Researcher: The target is prophage pi2 protein 38 from Eubacteriales: MTQIELCNQLKTIGYPVAYHHFTTSPDPPYIVYIRTTDDNISSDYKVHGKFKNYQVELYTVKKDLEAERKIEEILNTIDPEYKTFEEYIQSEQMYQVVYQIKVIERR

The starting minibinder is: MKLRFEKDDRYLQVTYDPEKDIGRILYRPAGGAISSLIANSLEELERDYEEYKPYIKENELKEVEVN

Where do they meet?

Modeller: The binder's fourth strand and the loop before it lie against the target's sheet, hydrogen-bonding to Y30, Q55, E57 and Y59. Nearby are the target's H20–P26 loop and its hydrophobic F85, I89 and V98. All structures and effects here come from computing and comparing models of the complex, not from measurement.

Researcher: What does G31→R do in that binder loop?

Modeller: It is predicted to weaken binding. Glycine grazes target T23, T24 and S25, whereas arginine finds no lasting partner. The starting design remains the incumbent, the best so far, on which each step builds.

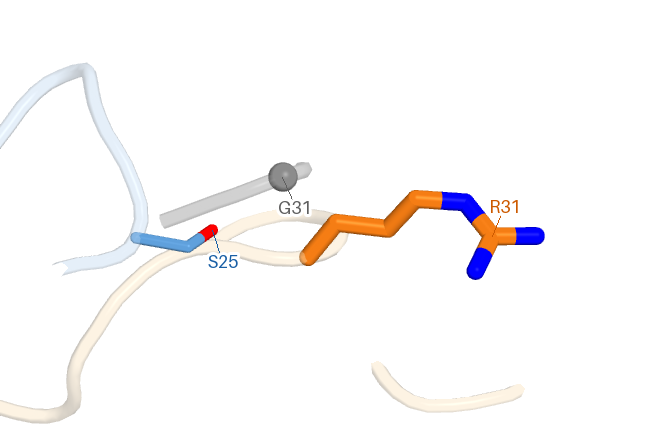
G31→R near target S25, with the old side chain gray, the new one orange and target residues blue. Dashes in these pictures mark polar contacts in a single prediction; the text follows the consensus of the predictions, so the two can differ.

Researcher: And G31→K?

Modeller: Predicted binding weakens again. Lysine also lacks a steady contact, and binder A33 loses its backbone hydrogen bond to target T24, despite gains elsewhere. Both results suggest this position suits glycine's small size or flexibility.

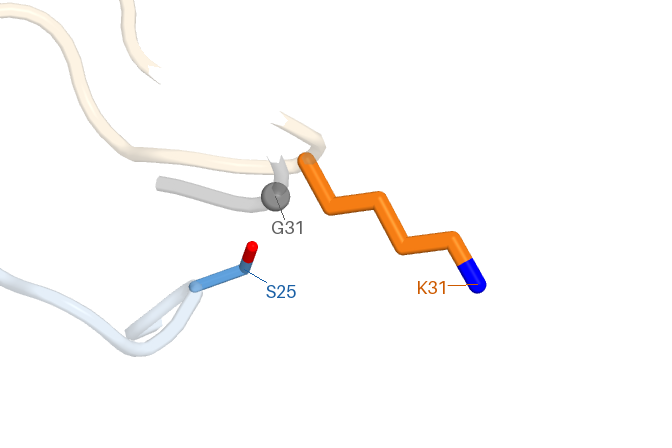
G31→K beside target S25.

Researcher: How about R28→I in the third strand with I38→R in the fourth?

Modeller: The pair is predicted to weaken binding greatly, leaving no reliable pose. Binder R28 had a salt bridge to target E92, and I38 rested against target F85 and V98. Removing the bridge or putting charge on that hydrophobic patch could each be responsible.

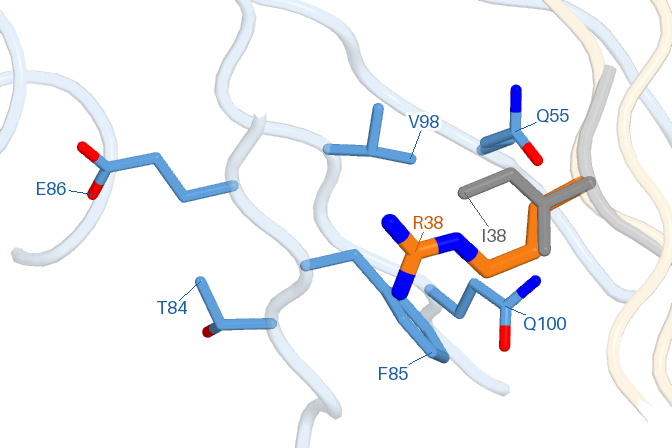
I38→R laid onto the earlier pose, among target Q55, F85, V98 and Q100.

Researcher: Back in the loop, what about G32→D?

Modeller: Modelled binding becomes much weaker, and the binder cannot be placed with confidence. Glycine skims target F22 through S25, so there may be little room for a side chain, or the turn may need glycine's backbone freedom.

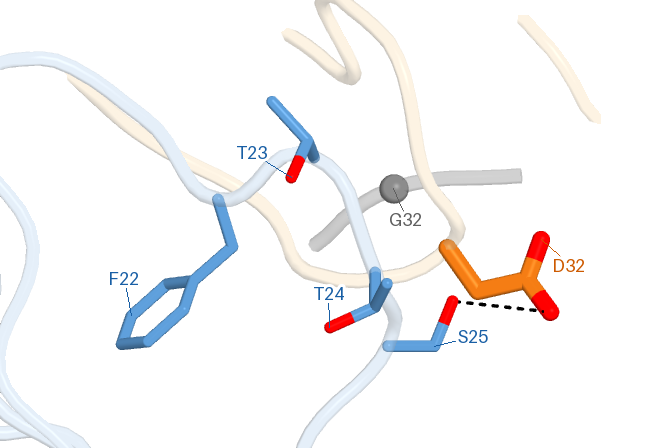
G32→D beside target F22, T23, T24 and S25.

Researcher: Suppose G32→F comes with L37→H in the fourth strand?

Modeller: This step is predicted to weaken binding. F32 settles against target T23 and T24, while H37, like leucine, only brushes the sheet. Contacts shift nearby, and binder A33 loses its backbone bond to T24. The loop may be displaced, though neither swap can be singled out.

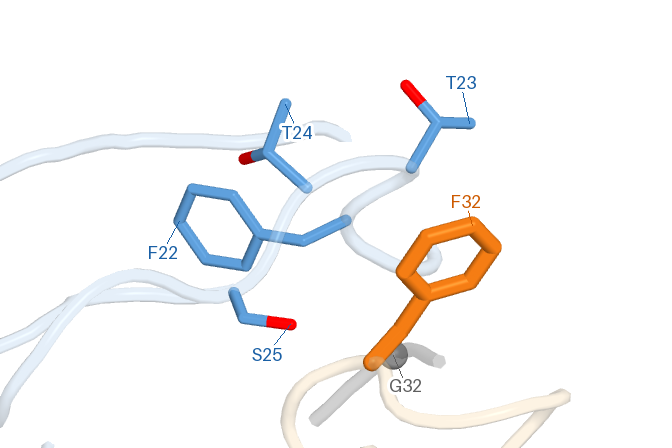
G32→F with target F22 through S25.

Researcher: What does Y27→F do in the third strand?

Modeller: It leaves predicted binding about the same. Either ring lies against target H21, so the hydroxyl seems dispensable. The incumbent keeps tyrosine.

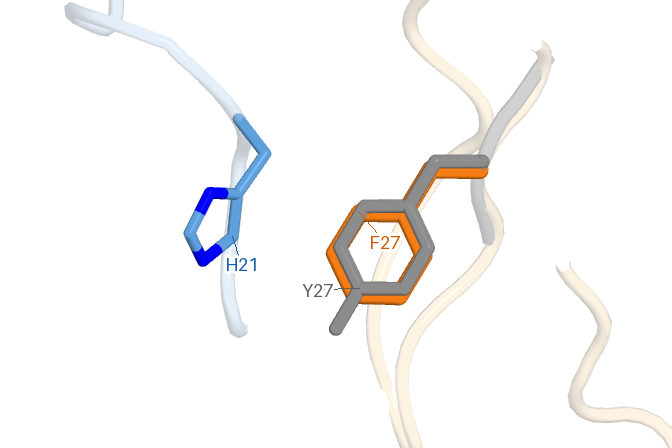
Y27→F next to target H21.

Researcher: And the binder's loop swap I34→L together with I38→V?

Modeller: They are predicted to strengthen binding, and both enter the incumbent. L34 keeps the backbone bond to target Y30 and the packing against Y59, I89 and E92, and also reaches M94. V38 still covers target F85 and V98, adding packing on Q55 and a backbone bond to Q100. Binder S36 gains a bond to target Y59 too. Reshaped hydrophobic side chains may seat the strand better, but the credit cannot be divided.

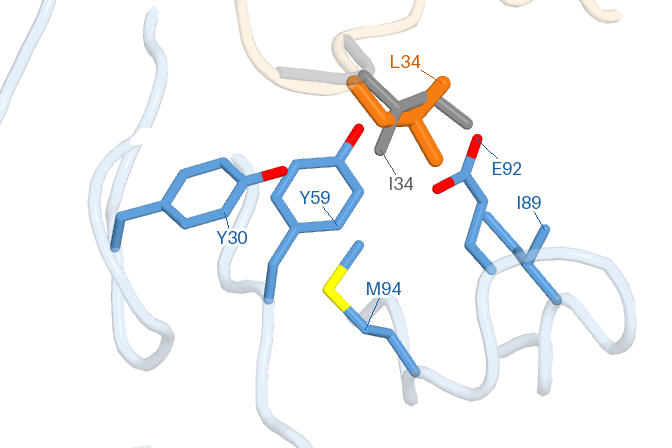
I34→L among target Y30, Y59, I89, E92 and M94.

Researcher: What about E51→D in the binder's helix?

Modeller: Expected binding hardly changes, so the swap is not kept. Neither acidic side chain holds a steady target contact here.

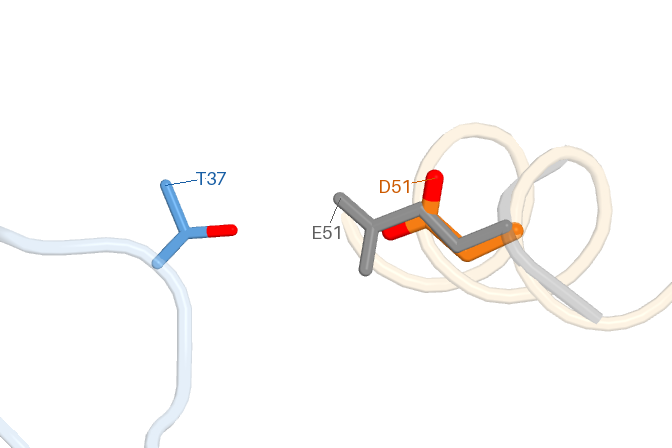
E51→D with target T37.

Researcher: How does S36→G fare in the fourth strand?

Modeller: It is predicted to strengthen binding and is carried forward. The contacts don't explain why: serine's side-chain bonds to target E57, Y59 and Q96 disappear, as does a backbone bond to Q55, leaving backbone bonds to E57 and Y59. Perhaps glycine lets the strand sit with less strain.

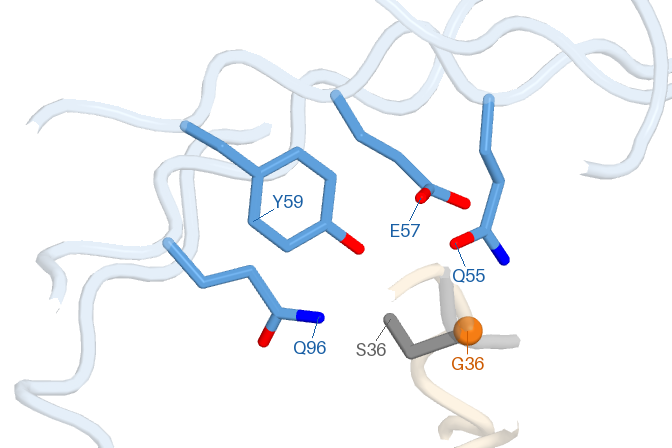
S36→G facing target Q55, E57, Y59 and Q96.

Researcher: And glycine in the loop, L34→G?

Modeller: Weaker binding is predicted. Glycine gives up leucine's packing against target Y59, I89, E92 and M94, along with the backbone bond to Y30. That largely hydrophobic patch apparently needs a side chain to cover it, and leucine stays.

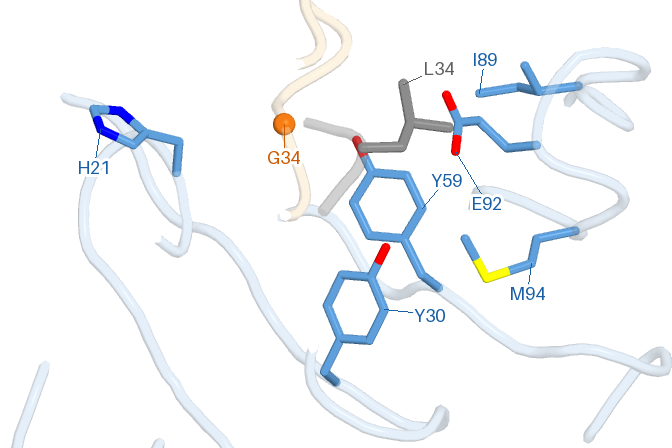
L34→G amid target H21, Y30, Y59, I89, E92 and M94.

Researcher: What follows from L26→F in the third strand plus A33→H in the loop?

Modeller: Together they are predicted to weaken binding. F26 meets target I89 as leucine did. H33 keeps alanine's contacts, adds target S25, P26 and M94, and hydrogen-bonds to Y30. These contacts don't account for the decline or show which swap causes it.

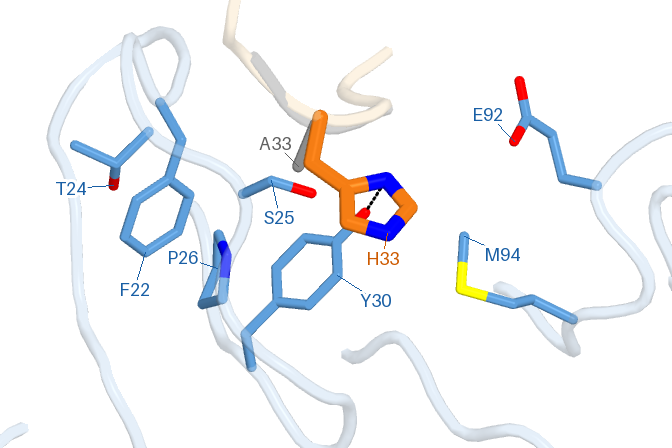
A33→H near target T24, S25, P26, Y30 and M94.

Researcher: What about R24→K in the third strand?

Modeller: Predicted binding is essentially level, and arginine stays. Lysine loses some packing on target E87 but preserves the salt bridge to it and the hydrogen bond to Q96, suggesting either positive side chain serves.

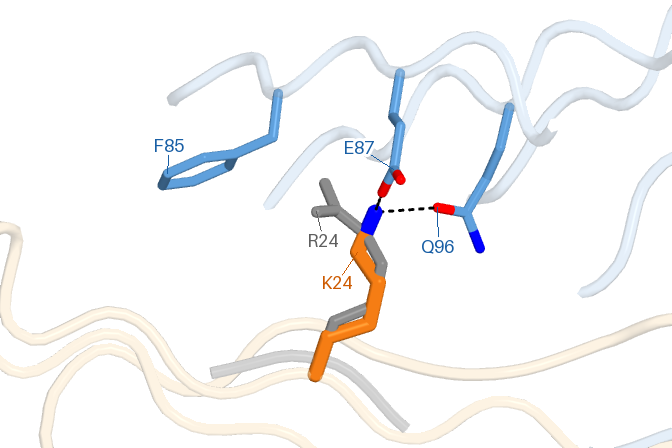
R24→K with target F85, E87 and Q96.

Researcher: What if Y27→F and E51→D come together?

Modeller: The combination is predicted to strengthen binding and becomes the incumbent. F27 keeps the contact with target H21, while D51 now hydrogen-bonds to target H20, where glutamate had no steady partner. That bond may help. Each swap alone was neutral in an earlier design, so the gain may depend on their pairing or on swaps adopted since.

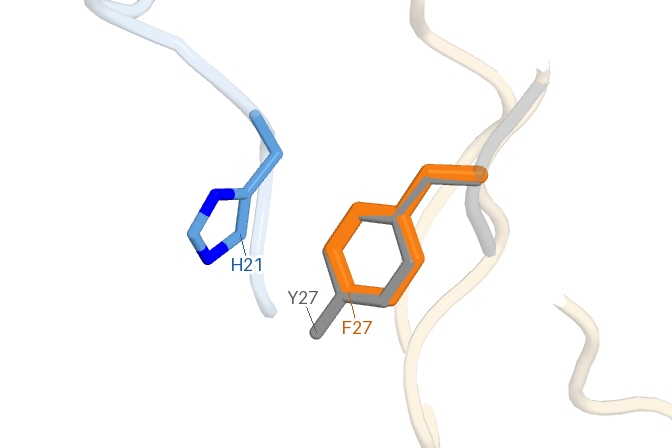
Y27→F alongside target H21.

Researcher: And N40→S, just past the fourth strand, with Y55→F in the helix?

Modeller: Binding is expected to weaken. Serine loses asparagine's hydrogen bond to target Q100, and F55 no longer rests on target H20 and H21. Binder A33 also loses its bond to target T24. Asparagine's reach or tyrosine's hydroxyl could matter, but this step cannot separate them.

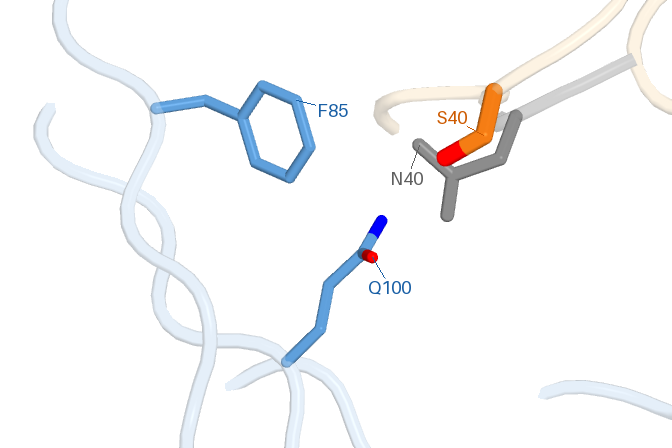
N40→S near target F85 and Q100.

Researcher: How about L34→E with G36→S?

Modeller: A large loss of binding is predicted, with no dependable pose. Serine reverses an earlier gain, yet designs carrying it could still dock. Suspicion therefore falls mainly on glutamate, which brings negative charge to where leucine met target I89, M94 and the acidic E92.

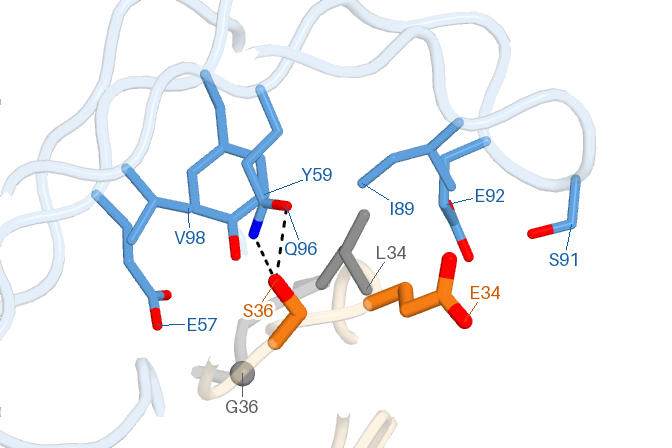
L34→E and G36→S with target E57, Y59, I89, E92 and Q96.

Researcher: And G32→F with R47→H in the helix?

Modeller: This is predicted to weaken binding sharply. F32 presses against target F22, T23 and T24, which glycine only skimmed, while H47 loses most of arginine's contact with target T37. Their effects are not isolated, although every variant replacing G32 fares worse.

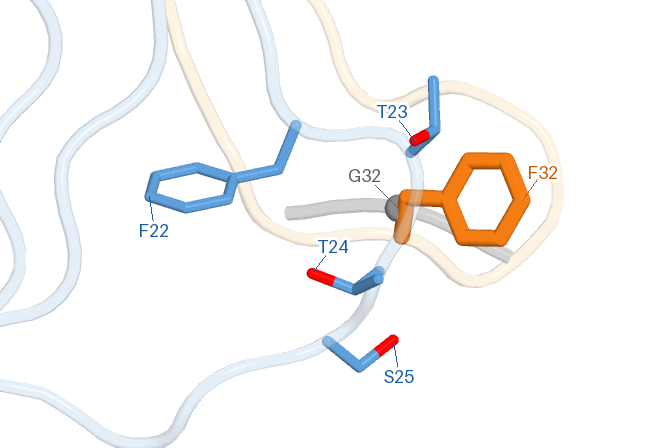
G32→F against target F22, T23, T24 and S25.

Researcher: Which design comes out best?

Modeller: The one carrying Y27→F, I34→L, S36→G, I38→V and E51→D. Its interface is confidently modelled, and it is predicted to bind far more strongly than the start: MKLRFEKDDRYLQVTYDPEKDIGRILFRPAGGALSGLVANSLEELERDYEDYKPYIKENELKEVEVN

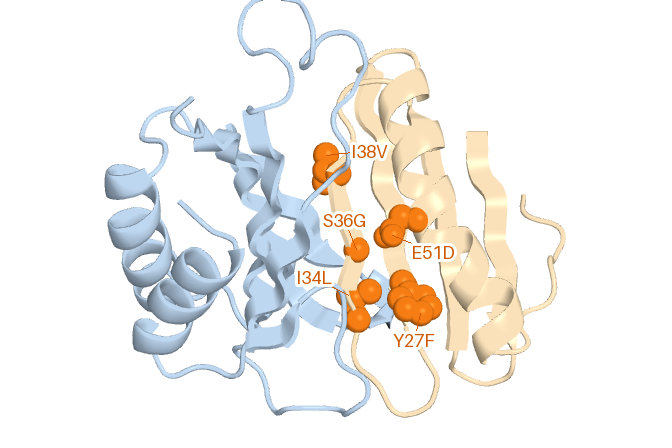
The final complex, with the target pale blue, the binder pale orange and side chains that differ from the start as orange spheres.

Researcher: So what does this target want from a binder?

Modeller: The predictions favor a loop and strand whose backbone bonds to target T24, Y30, Q55, E57, Y59 and Q100. Along that binder segment, they favor leucine at 34 against target Y59, I89 and M94, glycine at 36, and a compact hydrophobic residue at 38 over target F85 and V98.

Around this core, positive side chains at binder 24 and 28 pair with target E87 and E92, and binder N40 bonds to target Q100. The binder's aromatic F27, Y52 and Y55, together with D51, engage the target's H20 and H21.

The predictions argue against replacing binder G31 or G32, stripping the side chain from 34 and, on evidence from paired swaps, putting charge at 34 or 38. Bulkier residues at 32 and 33 add contacts, yet the designs carrying them are all predicted to bind more weakly.